Designing a nanobody against flavodoxin

The target is a bacterial flavodoxin: MGKVLVLYHSASGNTATMARLVAEGAGLIPGTEVRLREVDVASPEDVHWCDGLAVGSPTNMGVLSWKMKRFWDEAMFDYWGKVACAFSSSGGWGGGSEIACQSLQMVLMNFGFLVFGVTDYAGKMTTCHYGAVAAREPRDGEVQGSVQAVGAAAGRVGGGRGRRPEGPAPARQAGIGDAAGVTTDYFFG

The starting nanobody, numbered sequentially along its chain: QVQLVETGGGLVQAGGSLRLSCAASGNTSNIIKNGWYRQAPGKQRELVAAITSDGSTDYADSVQGRFTISRDNAKNAVYLQMNSLTPEDTAVYFCNAEVLYGGNPDRIDFYWGQGTQVTVSS

The structures and binding effects here are all computed predictions, not experimental measurements.

1. We begin with Y101G, D106Y and F110L, all in the binder's CDR3. Relative to the starting design, our first running best, they make the predicted interaction weaker. Binder Tyr101 only grazes target Arg37, but Asp106 and Phe110 form backbone hydrogen bonds with target Glu38 and Val34, and Phe110 rests against Ala23 and Val34. Leucine may fill that spot poorly, though the variant has no reliable pose to check.

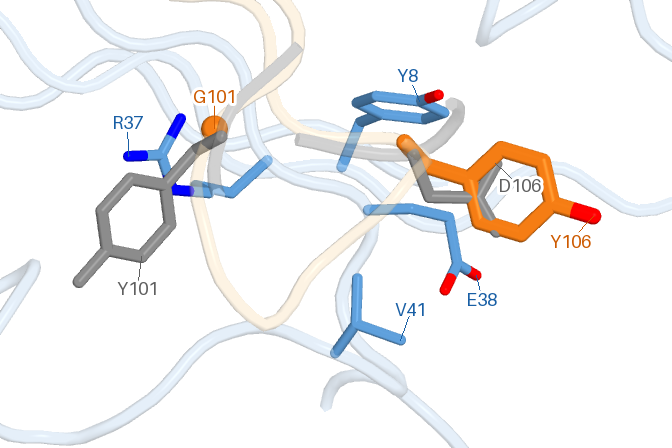
D106Y and Y101G overlaid on the earlier pose near target Arg37 and Glu38, with old side chains gray, new ones orange and target residues blue. The close-ups each come from a single predicted structure, whose polar contacts are dashed; the text counts only contacts that most of the models share.

2. Think of N104W, D106T and F110R as a predicted downgrade to binding. Binder Asn104 hardly reaches target Val41, so it has little to lose. We get no trustworthy pose, but arginine at 110 would bring charge into a nonpolar contact.

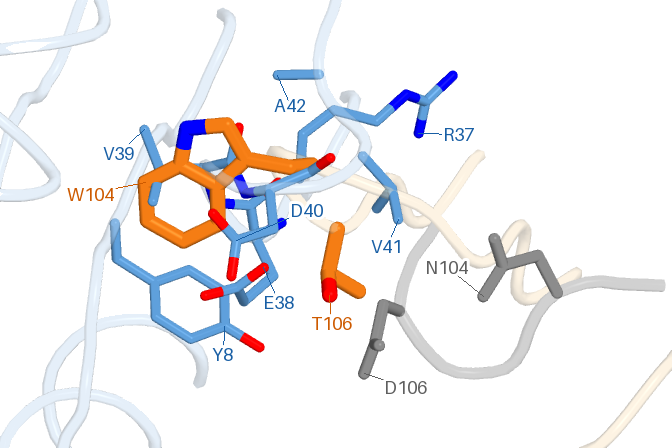
D106T and N104W overlaid on the earlier pose near target Glu38 and Val41.

3. The D106G, I108E, F110W variant is predicted to bind less avidly than the running best. Binder Ile108 lies against target Leu36 and hydrogen-bonds to its backbone. Glutamate is a poor partner for leucine, and glycine may loosen the loop, but without a dependable pose these remain guesses.

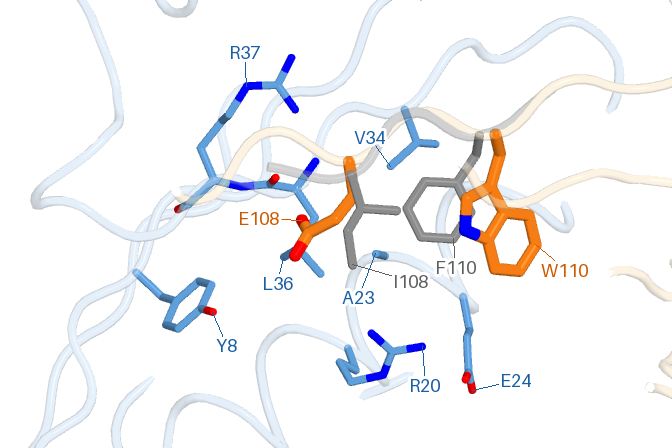
I108E and F110W overlaid on the earlier pose near target Ala23, Val34 and Leu36.

4. Relative to the running best, D106L, R107Y and F110N make the modelled interaction weaker. The substitutions remove binder Arg107's salt bridge to target Asp46 and put a small polar group where Phe110 meets Ala23 and Val34. Either could matter, and the placement is too uncertain to say.

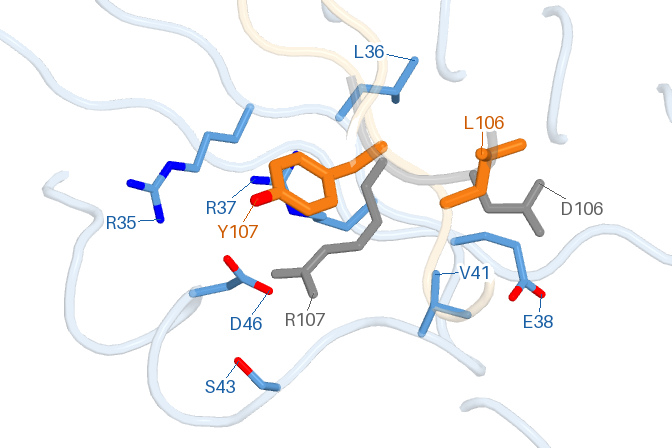
D106L and R107Y overlaid on the earlier pose near target Arg37, Glu38 and Asp46.

5. Think of E98G, D109Q and F110W as a downgrade in predicted binding. Binder Glu98 forms a salt bridge with target Arg20, and binder Asp109 with target Arg37. Removing both acids plausibly explains the loss, though no clear pose emerges.

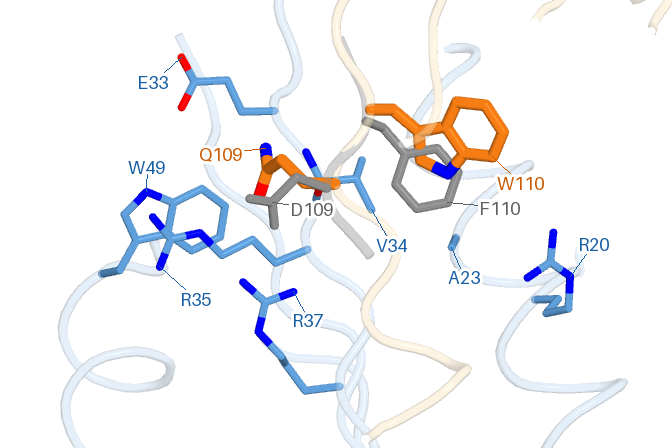
F110W and D109Q overlaid on the earlier pose near target Val34 and Arg37.

6. The Y101M, D109P, F110W variant is expected to bind less avidly than the running best. Again we lack a reliable pose. Proline at binder position 109 cannot make the salt bridge to target Arg37, and it may distort a backbone that runs along the target's strand.

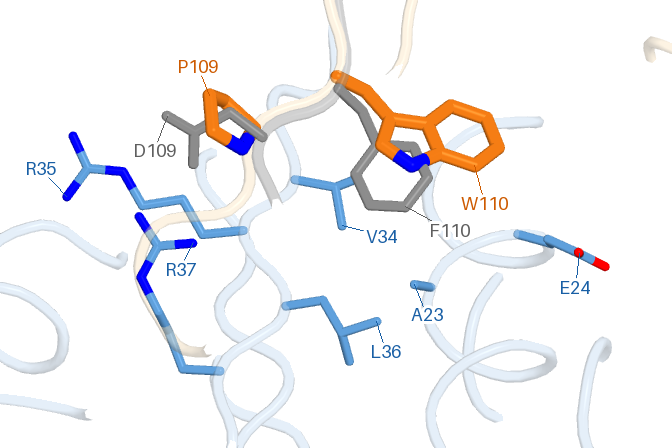
F110W and D109P overlaid on the earlier pose near target Val34, Leu36 and Arg37.

7. Relative to the running best, N34S in CDR1, T52S in CDR2 and R107A in CDR3 make the predicted interaction much stronger. Binder positions 34 and 52 have no steady target contact before or after. Ala107 gives up the Asp46 salt bridge and the Val41 contact, but still touches target Arg37 without setting one positive charge beside another. Binder Tyr101 now settles against Arg37 too. Relief of repulsion is a plausible explanation, although R107A is not tested alone. We carry all three substitutions forward.

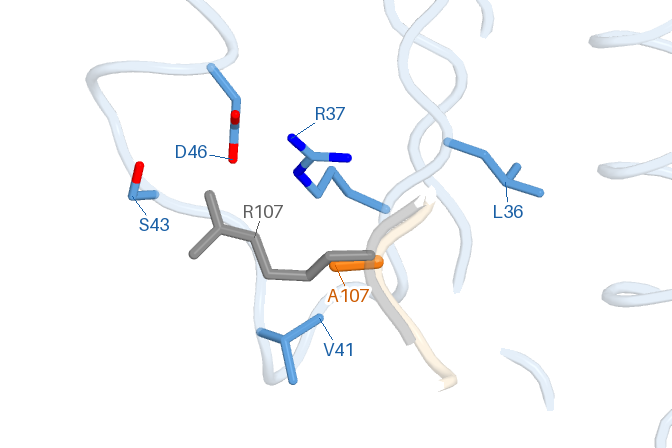
R107A near target Arg37, Val41 and Asp46.

8. Think of D106T, I108L and D109N as a predicted downgrade from this new running best. Binder Thr106 keeps the backbone bond to target Glu38 and ends the clash of negative charges, but loses the Val41 contact that Asp106 now makes. Asn109 trades the Arg37 salt bridge for a hydrogen bond. Leu108 keeps isoleucine's contacts, so they reveal no cost there.

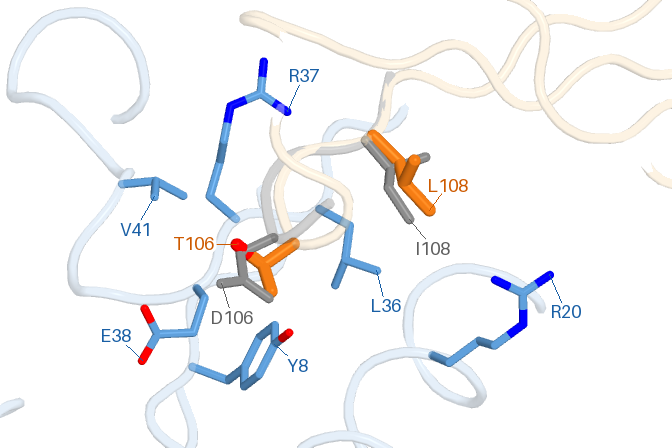
I108L and D106T near target Leu36, Arg37 and Glu38.

9. The Y101D, I108L, F110W variant is predicted to bind far less avidly than the running best. Aspartate might seem to suit target Arg37, but it removes the binder's Tyr101 ring, which lies against that residue. The binder side chains facing target Leu36 and Val34 change too, and with no credible pose we cannot divide the blame.

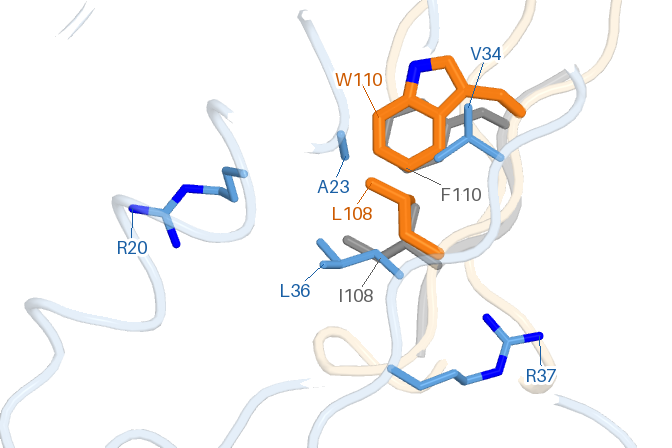
I108L and F110W near target Ala23, Val34 and Leu36.

10. Relative to the running best, D58K, D106T and D109N make the predicted interaction neither stronger nor weaker, so we do not keep them. Binder position 58, in CDR2, has no steady target contact either way. Thr106 and Asn109 behave as in design 8, perhaps balancing less repulsion against a lost salt bridge. The comparison suggests that I108L hurt that design, provided D58K is not helping this one.

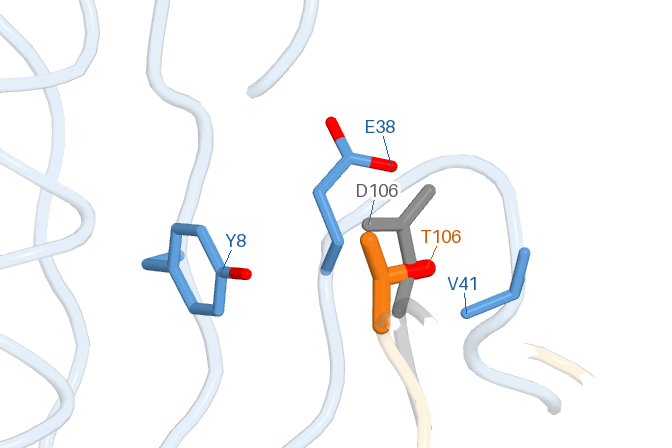
D106T near target Tyr8, Glu38 and Val41.

11. Think of D106Q, I108H and F110L as a large downgrade to predicted binding. No convincing pose remains. Histidine puts a polar ring where binder Ile108 meets target Leu36, and leucine shrinks the side chain at 110, so the nonpolar packing probably suffers.

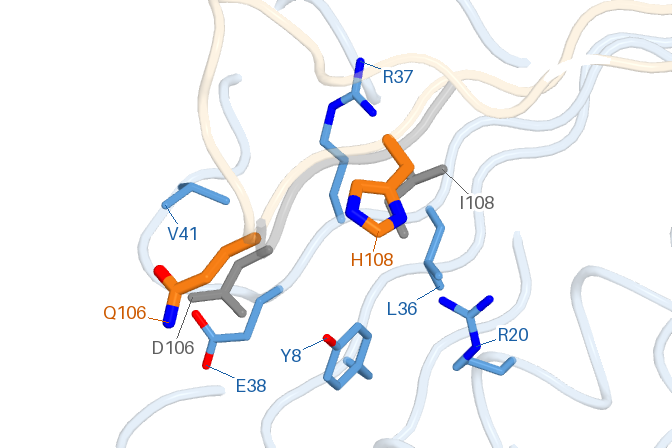
D106Q and I108H near target Leu36 and Glu38.

12. The I32V, D106R, F110W variant is predicted to bind more avidly than the running best. Binder position 32, in CDR1, makes no steady contact with the target before or after. Arg106 turns repulsion from target Glu38 into a salt bridge, keeping the backbone bond and the Val41 contact. Trp110 preserves phenylalanine's contacts and also reaches target Leu36. Both plausibly help, and the earlier losses with F110W may reflect its companion substitutions. All three are carried forward.

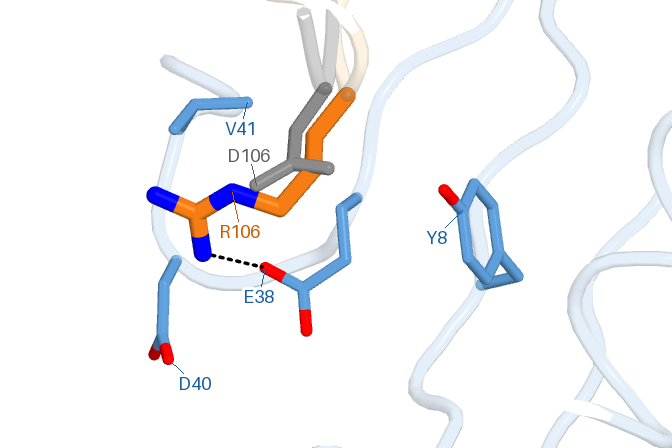
D106R near target Glu38, Asp40 and Val41.

13. Relative to this running best, N104F, R106N and I108F make the modelled interaction much weaker. Binder Asn106 cannot form the salt bridge to target Glu38, and Phe108 may be too bulky beside Leu36. Phe104 replaces a marginal contact with Val41. The pose is unreliable, so these explanations are tentative.

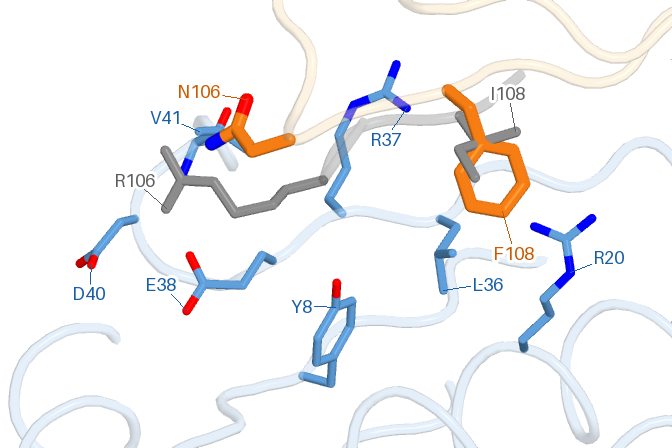
R106N and I108F overlaid on the earlier pose near target Leu36 and Glu38.

14. Think of S34M, R106T and I108L as a large predicted downgrade, again without a dependable pose. Binder Thr106 lacks the charge that pairs with target Glu38, and leucine reshapes the side chain facing Leu36. Binder Ser34 has no steady target contact, so methionine could be acting indirectly.

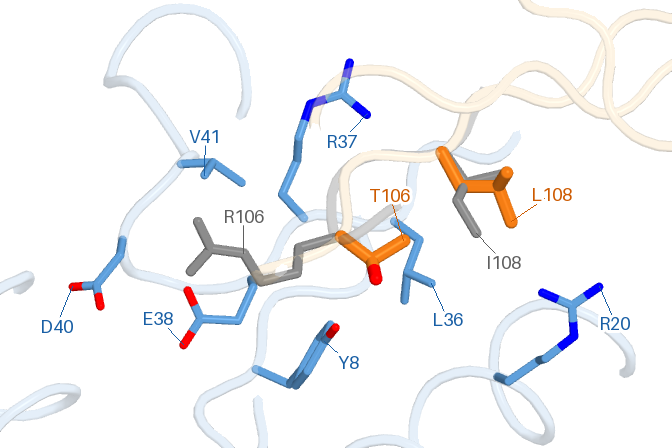
R106T and I108L overlaid on the earlier pose near target Leu36 and Glu38.

15. The N104F, I108A, D109E variant is expected to bind far less avidly than the running best. Binder Ala108 offers target Leu36 much less surface, while Glu109 keeps its charge but may be too long to meet Arg37 well. No firm pose is available to confirm either idea or show where Phe104 goes.

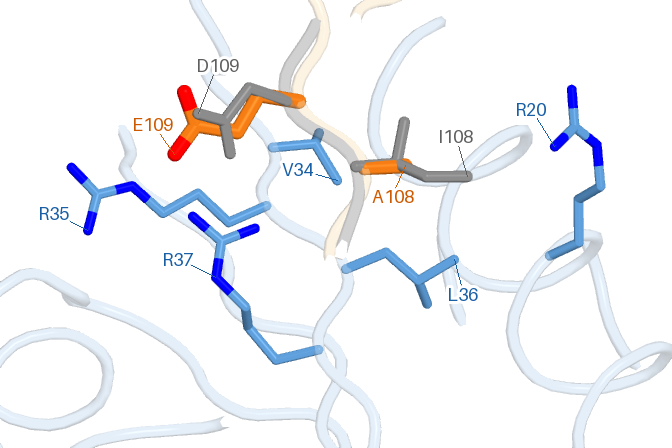
I108A and D109E overlaid on the earlier pose near target Leu36 and Arg37.

The best overall is design 12, carrying I32V, N34S, T52S, D106R, R107A and F110W. It is predicted to bind far better than the start, with moderate confidence in its interface: QVQLVETGGGLVQAGGSLRLSCAASGNTSNIVKSGWYRQAPGKQRELVAAISSDGSTDYADSVQGRFTISRDNAKNAVYLQMNSLTPEDTAVYFCNAEVLYGGNPRAIDWYWGQGTQVTVSS

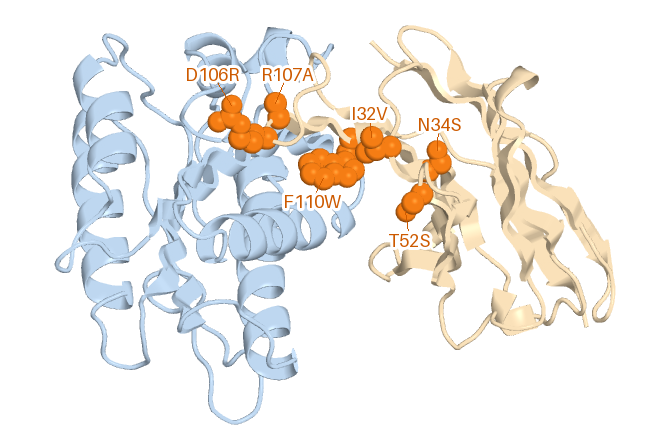
The final complex, with the target pale blue, the binder pale orange and the changed side chains as orange spheres.

So what does this flavodoxin want? The predictions favor a CDR3 laid along the target's strand, with binder positions 106, 108 and 110 bonded backbone to backbone with Glu38, Leu36 and Val34. They favor arginine at 106 opposite Glu38, isoleucine at 108 against Leu36, and a large aromatic at 110 over Ala23, Val34 and Leu36. Around target Arg37, they favor a small neutral residue at 107, tyrosine at 101 and aspartate at 109, though asparagine there is tolerated in one combination. Binder Glu98 pairs with target Arg20, while framework Tyr37, Arg45 and Gln39 rest against target Leu28 and Pro30.

The predictions argue against like charges facing Arg37 or Glu38, against replacing Ile108, and against nonaromatic residues at 110. Because the substitutions always come in groups, each of these preferences is an inference.